# Mutating a nanobody against a bacterial acylphosphatase

The target is a bacterial acylphosphatase: MDAQSTAEVRAHAFVHGRVQGVGFRNFVLQTARRLGLKGWARNRINGTVEVVAQGPKPAVEALLKALERGPALAYVTQVEVSWETPQPNEQTPFSLRATR

The starting nanobody, numbered sequentially rather than by an antibody scheme: QVQLVESGGGLVQAGDSLRLSCAASGRTFSEHNMGWFRQALGKEREFVAVIDPGGIMKYYTDSVKGRFTISRDNAKNTVYLQMNSLKPEDTAVYYCARIASERPTYFISPASVDYWGQGTQVTVSS

Folding the sequences together gives this model.
């Protein structure tokens, strides 16, 4: 092995449902930081929560699994995920961004 | 024994839409991730989309993001791929796939698949 590329993966997700105003972004922030992930989350004007997460594959997958349930007050109806090329300068530590 | 039968392929012009369907036989459809792959002439079969058993988690390759939507109807043992804003580079044989139950759903390659459909041709002319 030598490739040692500790390959990072990058997921870009949009979470649909009753997901704003219920602590979803803070849930994502705390989960992503516990997992050591790079990236960010923000509300979208269309009512979704946008999440970009980058890091080791098992950690990204753990975050994506957590999005399916969300925090207790959320009701998630769909999570759309695309895999993207990892970015070398991705936001670290994981942070929240302004609504767009 | 599982059989997957795709339908809905055809010849269309760039910008058009198509909806592919995949009817699955067998009694465990609702327990599996289901997906679509495609293979263009002279190229390797590539991942397009996958959907989890509950229909909530949907994953896409970057090149189809925003244009393709995967969905499923577990009562009908059917998975769908709605393809909008088609481009010539979407031309391929599209295969329905059932993902092996022991495989993680988040990293999908042809090796993750335990049953393939026979494929349906989609051709997008410019």
């Amino acid at each position: 092995m030598d490739a040692q590329s500790t390959a990072e993966v990058r997921a870009h997700a949009f979470v649909h449902g009753r997901v704003q105003g219920v602590g979803f972004r803070n849930f994502v922030l705390q989960t992503a930081r516990r997992l050591g992930l790079k990236g960010w989350a923000r509300n979208r004007i269309n009512g979704t929560v946008e999440v970009v997460a980058q890091g080791p594959k098992p950690a990204v997958e753990a975050l994506l699994k957590a999005l399916e349930r969300g925090p207790a007050l959320a009701y998630v109806t769909q999570v759309e995920v695309s895999w993207e090329t990892p970015q070398p300068n991705e936001q670290t530590p994981f942070s929240l961004r302004a609504t767009r | 024994q599982v059989q997957l039968v795709e339908s809905g392929g055809g010849l269309v012009q760039a910008g058009d839409s198509l909806r592919l369907s995949c009817a699955a036989s067998g009694r465990t459809f609702s327990e599996h991730n289901m997906g679509w792959f495609r293979q263009a002439l002279g190229k390797e079969r590539e991942f397009v989309a996958v959907i989890d058993p509950g229909g909530i988690m949907k994953y896409y390759t970057d090149s189809v993001k925003g244009r393709f939507t995967i969905s499923r109807d577990n009562a009908k043992n059917t998975v769908y791929l709605q393809m909008n804003s088609l481009k010539p580079e979407d031309t391929a044989v599209y295969y329905c796939a059932r993902i092996a139950s022991e495989r993680p759903t988040y990293f999908i390659s042809p090796a993750s698949v335990d049953y393939w459909g026979q494929g349906t041709q989609v051709t997008v002319s410019s």

Every structure and binding outcome described here is computed, not measured.

## Valine in place of Tyr59

With valine in place of Tyr59 in the nanobody's CDR2, the modelled interface improves. Both side chains rest against the target's Val81 and Trp83, but valine is smaller and branches at its beta carbon, a shape that suits extended strands. It may also leave more room for CDR3, where Thr105 and the backbone of Phe107 gain hydrogen bonds to the target's Glu61, and Tyr106 gains one to Glu68. This design becomes the template, the running best on which further mutations are made.

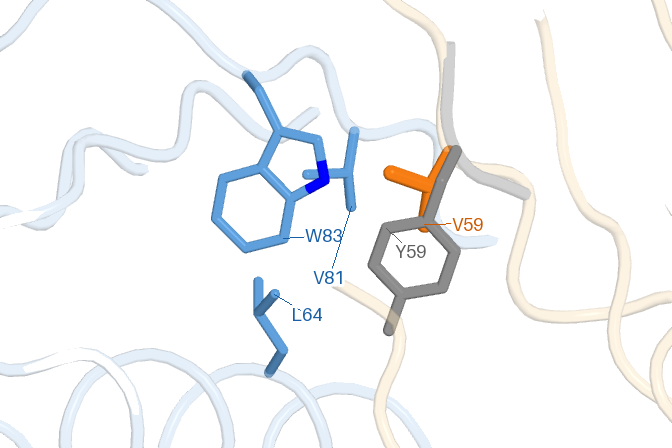
Valine (orange) in place of Tyr59 (gray), with the target's Leu64, Val81 and Trp83 in blue. Here and below, any dashes link polar atoms that lie close in one sampled model; a bond that most other predictions lack is treated as absent in the text.

## Asparagine in place of Asp52

Asparagine in place of Asp52, also in CDR2, gives a better predicted binder. The aspartate holds a negative charge close to Glu68 on a target helix. Asparagine has nearly the same shape but is neutral, and its amide makes a hydrogen bond to that glutamate. Trading repulsion for attraction probably explains the gain, and the template now carries Val59 and Asn52.

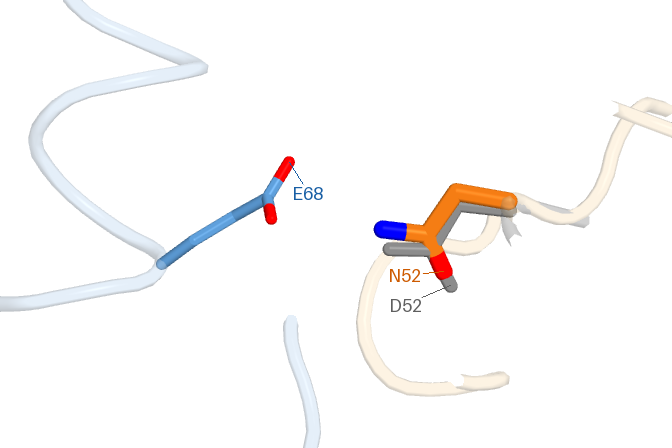
Asparagine in place of Asp52, beside the target's Glu68.

## Valine in place of Phe107

In CDR3, valine in place of Phe107 is predicted to destabilize the complex. The phenyl ring lies against the target's Val9, Lys57 and Trp83, while the residue's backbone bonds to Glu61. Valine loses all of this and only grazes Glu61, apparently too short to fill the site. The template keeps Phe107.

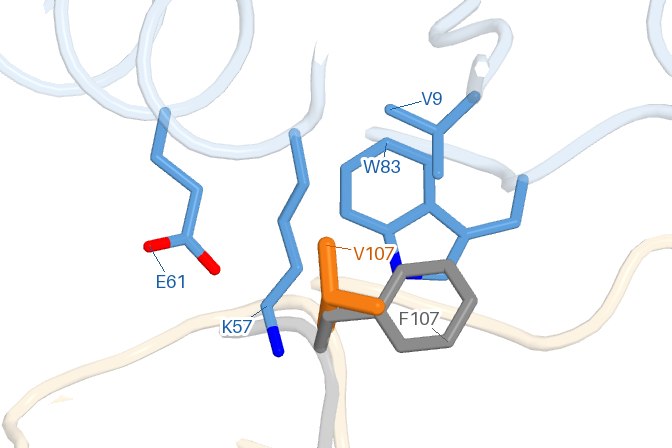
Valine in place of Phe107, with the target's Val9, Lys57, Glu61 and Trp83.

## Leucine in place of Phe107

Leucine in place of Phe107 leaves the modelled interface about as good as the template's. One carbon longer than valine, it reaches the target's Val9, Lys57 and Trp83 and preserves the backbone hydrogen bond to Glu61. Reach therefore seems to matter more here than aromaticity. With nothing gained, the mutation is not kept.

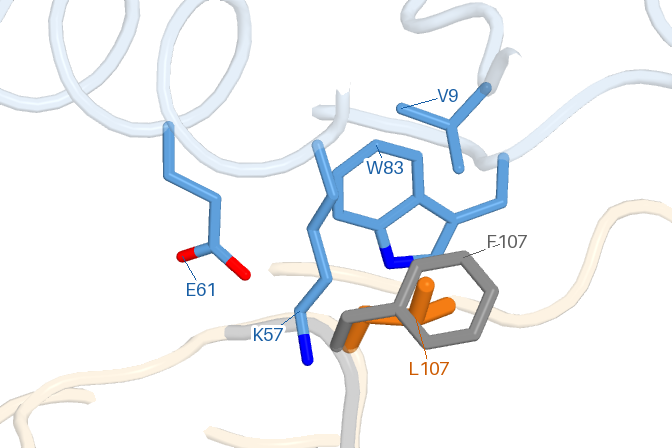
Leucine in place of Phe107, with the target's Val9, Lys57, Glu61 and Trp83.

## Aspartate in place of Lys58, leucine in place of Phe107

Combining aspartate in place of Lys58 with leucine in place of Phe107 makes a far poorer predicted binder. The design has no reliable pose, so its contacts cannot be read. In the template, Lys58 of CDR2 lies against the target's Gln78 and hydrogen-bonds to it, while its backbone pairs with Val79 and Val81 like a strand in a sheet.

Leucine alone is tolerated, which points to the aspartate. It is short, a weak strand former, and negatively charged beside a strand bearing the target's Glu80; any of these could contribute. Neither mutation is kept.

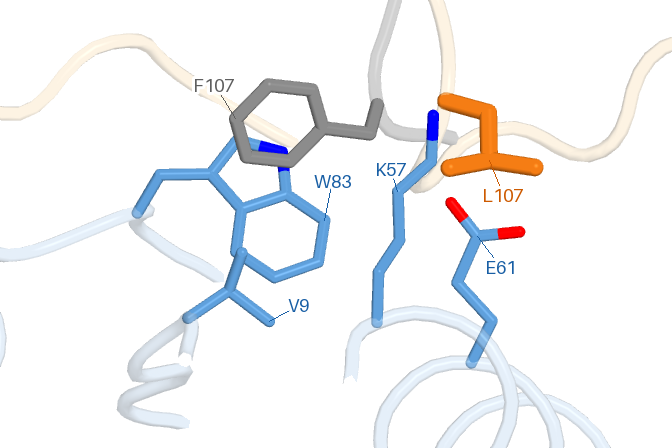
Leucine in place of Phe107, with the variant laid onto the template's pose near the target's Val9, Lys57, Glu61 and Trp83.

## Asparagine in place of Val59

The design with asparagine in place of Val59 is far inferior by the score. It cannot be placed on the target with confidence. Valine offers a nonpolar surface to the target's Val81 and Trp83, whereas an amide there would probably give up water without finding good hydrogen-bond partners. Val59 stays.

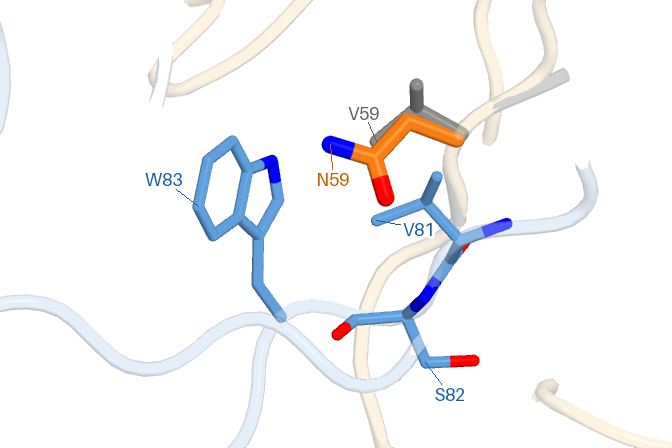
Asparagine in place of Val59, laid onto the template's pose beside the target's Val81, Ser82 and Trp83.

## Serine in place of Asn52, phenylalanine in place of Pro104

With serine in place of Asn52 and phenylalanine in place of Pro104, the modelled interface deteriorates sharply. Serine loses the hydrogen bond to the target's Glu68, and position 104 in CDR3 makes no lasting target contact as either residue. The binder's Thr105 and Tyr106 also lose their bonds to Glu61, and Tyr106 its bond to Glu68. Serine may be too short, or removing proline may loosen the loop. The design cannot separate these possibilities, and both mutations are dropped.

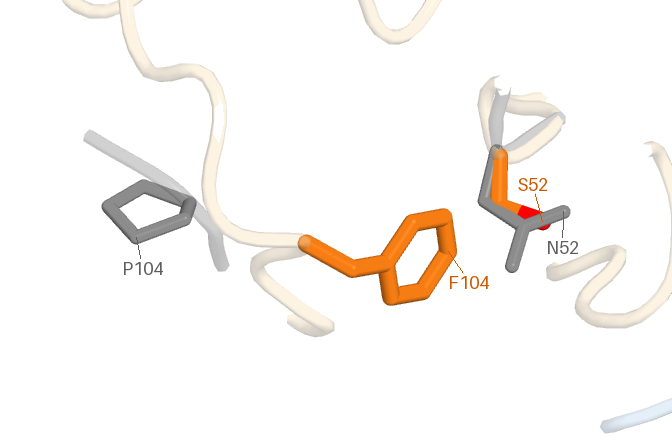
Serine in place of Asn52 and phenylalanine in place of Pro104, with the template laid onto the new pose and no target residue near enough to draw.

## Valine in place of Tyr106

Valine in place of Tyr106 in CDR3 yields a poorer predicted binder. Tyrosine hydrogen-bonds to the target's Glu68 through its side chain, and to Glu61 and Trp83 through its backbone. Valine merely leans on those last two, and the neighbouring Phe107 loses its backbone bond to Glu61 as well. A short nonpolar side chain seems unable to span this site as tyrosine does, so the template is unchanged.

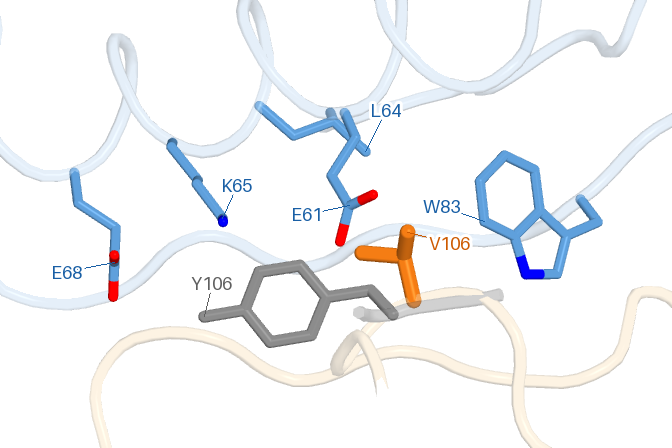
Valine in place of Tyr106, with the target's Glu61, Leu64, Lys65, Glu68 and Trp83.

## Proline in place of Val59

Proline in place of Val59 is predicted to destabilize the complex severely. No dependable pose emerges, so valine's contacts with the target's Val81 and Trp83 have no counterpart to compare. Position 59 lies between the binder's Lys58 and Tyr60, both of which pair with the target's backbone. Proline restricts backbone angles and lacks an amide hydrogen, so it probably distorts this strand. The mutation is discarded.

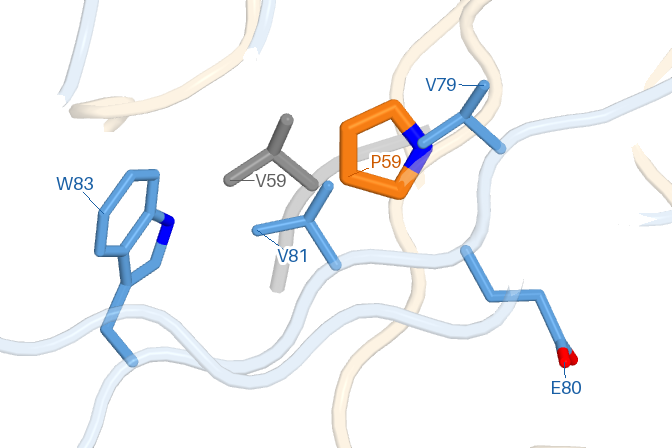
Proline in place of Val59, near the target's Val79, Glu80, Val81 and Trp83.

## Leucine in place of Ile56

Leucine in place of Ile56 in CDR2 proves far inferior by the score. Yet it retains isoleucine's contacts with the target's Thr77 and Gln78 and the backbone bond to Val79, and its side chain also reaches Glu68, Val76 and Val79. These contacts do not explain the loss. Isoleucine's beta branch may hold the backbone in a better shape, and touching more residues need not mean fitting better. The template retains Ile56.

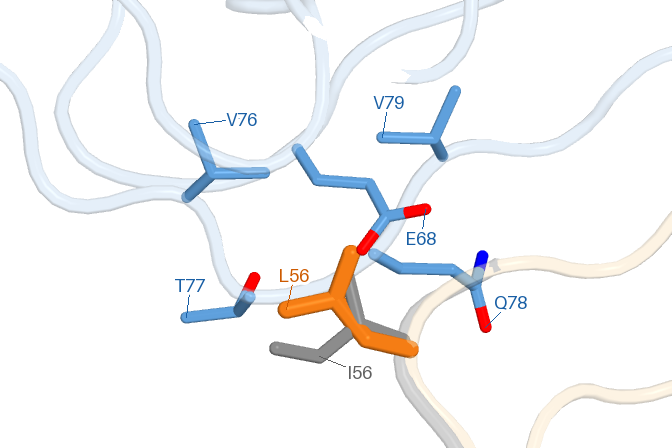
Leucine in place of Ile56, with the target's Glu68, Val76, Thr77, Gln78 and Val79.

## Methionine in place of Val59

The modelled interface deteriorates greatly with methionine in place of Val59. Methionine still meets the target's Val81 and Trp83, but the binder's Thr105, Tyr106 and Phe107 all lose their hydrogen bonds to Glu61. Those of Thr105 and Phe107 are also absent with the original tyrosine, suggesting that a long side chain at 59 disturbs the seating of CDR3. Hydrophobicity alone appears insufficient, and valine remains.

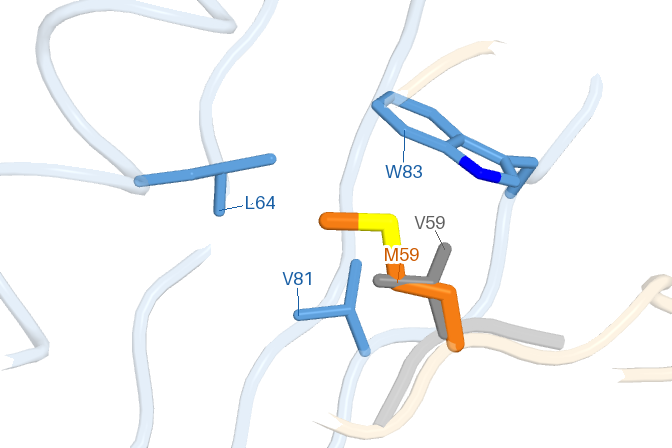
Methionine in place of Val59, with the target's Leu64, Val81 and Trp83.

## Proline in place of Thr105

Proline in place of Thr105 in CDR3 is about level with the template by the score. Threonine's hydrogen bond to the target's Glu61 disappears, and proline finds no stable contact. The binder's Tyr106 loses its bonds to Glu61 and Glu68, and Tyr60 its backbone bond to Trp83. New packing may compensate, as Tyr106 settles against Glu61 and Trp83, and Phe107 against Glu61. None of the lost bonds seems indispensable, which cautions against explaining other outcomes by them alone. Thr105 is retained.

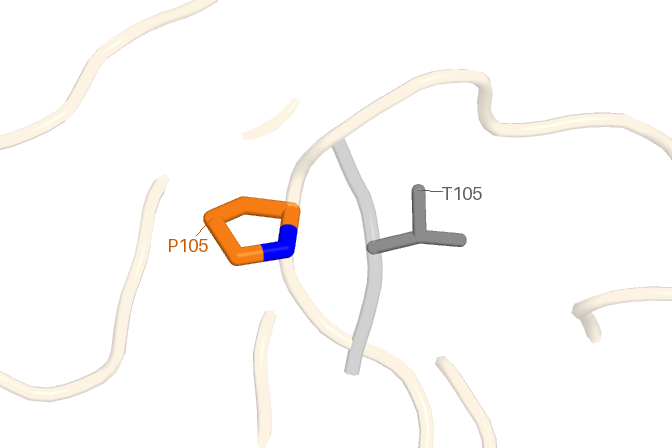
Proline in place of Thr105, with the template laid onto the new pose and no target residue close enough to show.

## Histidine in place of Phe107

Histidine in place of Phe107 is predicted to leave the stability of the complex essentially unchanged. Its ring covers the target's Val9, Lys57 and Trp83 as the phenyl does, and its backbone bonds to Lys57 as well as Glu61. The site apparently accepts some polarity if the side chain is large enough. The extra bond brings no evident benefit, and the template stands.

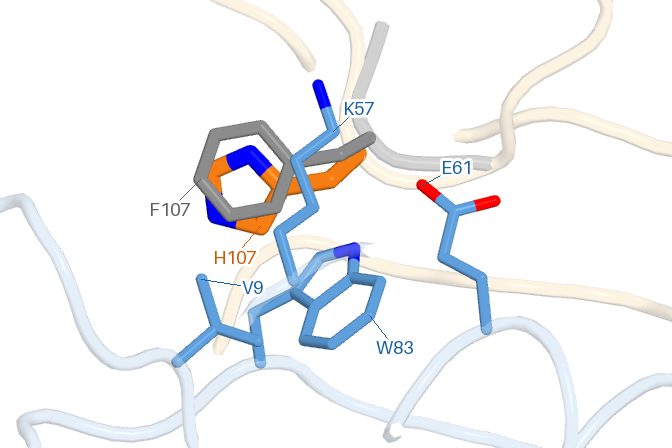
Histidine in place of Phe107, with the target's Val9, Lys57, Glu61 and Trp83.

## Tyrosine in place of Asn52

Tyrosine in place of Asn52 produces a much poorer predicted binder. Asparagine's hydrogen bond to the target's Glu68 gives way to a glancing contact. In CDR3, Tyr106 also loses its bond to Glu68, while Thr105 and Phe107 lose theirs to Glu61. Tyrosine can donate a hydrogen bond, but its bulky ring probably puts the hydroxyl in the wrong place and disturbs the nearby loop. The mutation is not carried forward.

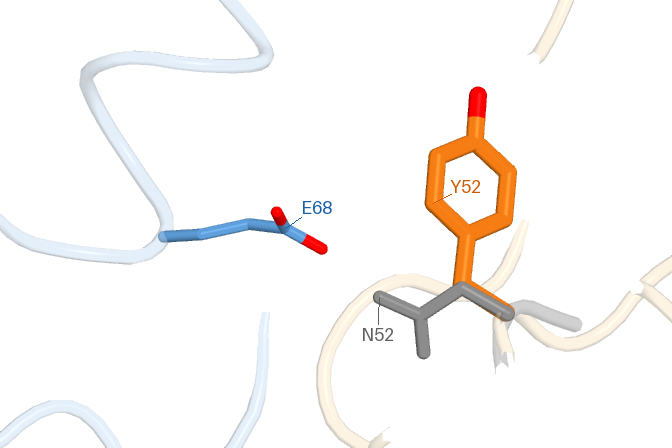
Tyrosine in place of Asn52, beside the target's Glu68.

## Arginine in place of Asn52

Arginine in place of Asn52 is inferior by the score. It does form a salt bridge with the target's Glu68, where asparagine makes a neutral hydrogen bond. However, the binder's Tyr106 loses its bond to that glutamate, and Tyr60 and Phe107 lose backbone bonds to Trp83 and Glu61, respectively. Accommodating the long side chain seems to cost more than the complementary charge returns. Asn52 stays in the template.

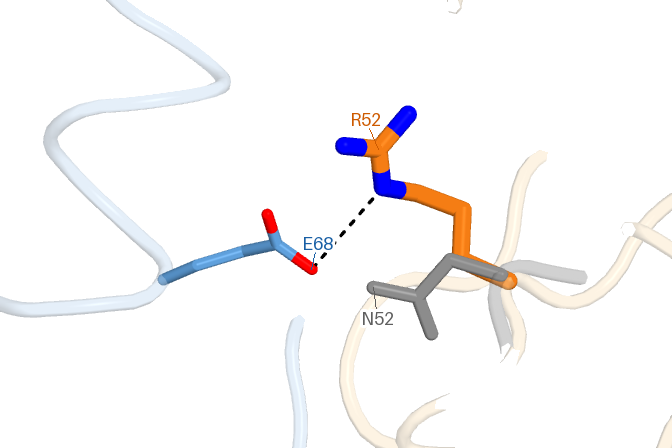
Arginine in place of Asn52, beside the target's Glu68.

## Aspartate in place of Glu102, tyrosine in place of Phe107

Together, aspartate in place of Glu102 and tyrosine in place of Phe107 are predicted to stabilize the complex. Position 102 in CDR3 has no persistent target contact before or after. Tyr107 keeps phenylalanine's contacts with the target's Val9, Lys57 and Trp83 and its backbone bond to Glu61. The contacts thus leave the gain unexplained, and since neither mutation is tested alone, neither can take the credit. Both join the template.

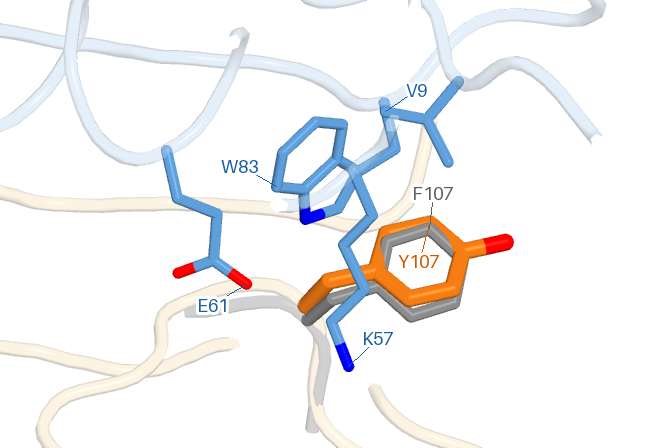
Tyrosine in place of Phe107, with the target's Val9, Lys57, Glu61 and Trp83.

## What this target wants from a binder

The best design carries Asn52, Val59, Asp102 and Tyr107. It is a far better predicted binder than the starting nanobody, and its interface is modelled with confidence.

Its sequence: QVQLVESGGGLVQAGDSLRLSCAASGRTFSEHNMGWFRQALGKEREFVAVINPGGIMKVYTDSVKGRFTISRDNAKNTVYLQMNSLKPEDTAVYYCARIASDRPTYYISPASVDYWGQGTQVTVSS

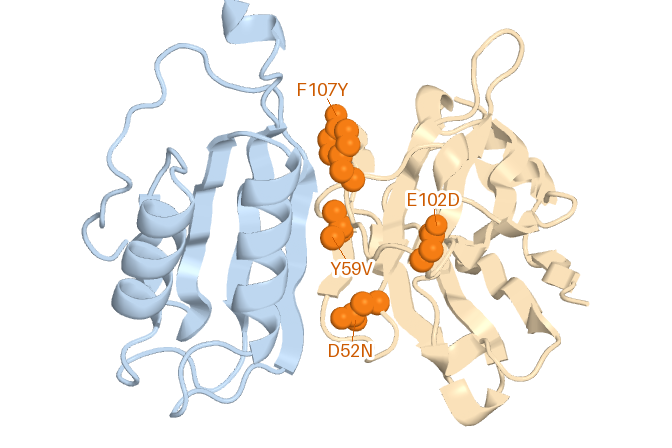
The final complex, with the target pale blue, the binder pale orange and the mutated side chains as orange spheres.

The predictions favor a binder that pairs its backbone with a target strand, through Ile56, Lys58 and Tyr60 bonding to the target's Val79, Val81 and Trp83. Along this stretch they favor isoleucine at 56, lysine at 58 and compact, nonpolar valine at 59. The binder's Met57 also lies against the target's Leu64, Glu68 and Val79, and its Lys65 forms a salt bridge with Glu84, though neither is tested by mutation.

On the helical side of the site, they favor a small, neutral amide at binder position 52 facing the target's Glu68, and tyrosine at 106 spanning Glu61, Glu68 and Trp83. Position 107 needs enough reach to cover the target's Val9, Lys57 and Trp83, which phenylalanine, leucine, histidine and tyrosine all provide.

The predictions argue against negative charge or bulk at binder position 52, leucine at 56, valine at 106 or 107, and probably aspartate at 58. At 59, they disfavor long or polar side chains and proline. An added contact, even a salt bridge, appears worthwhile only when the rest of the interface still fits.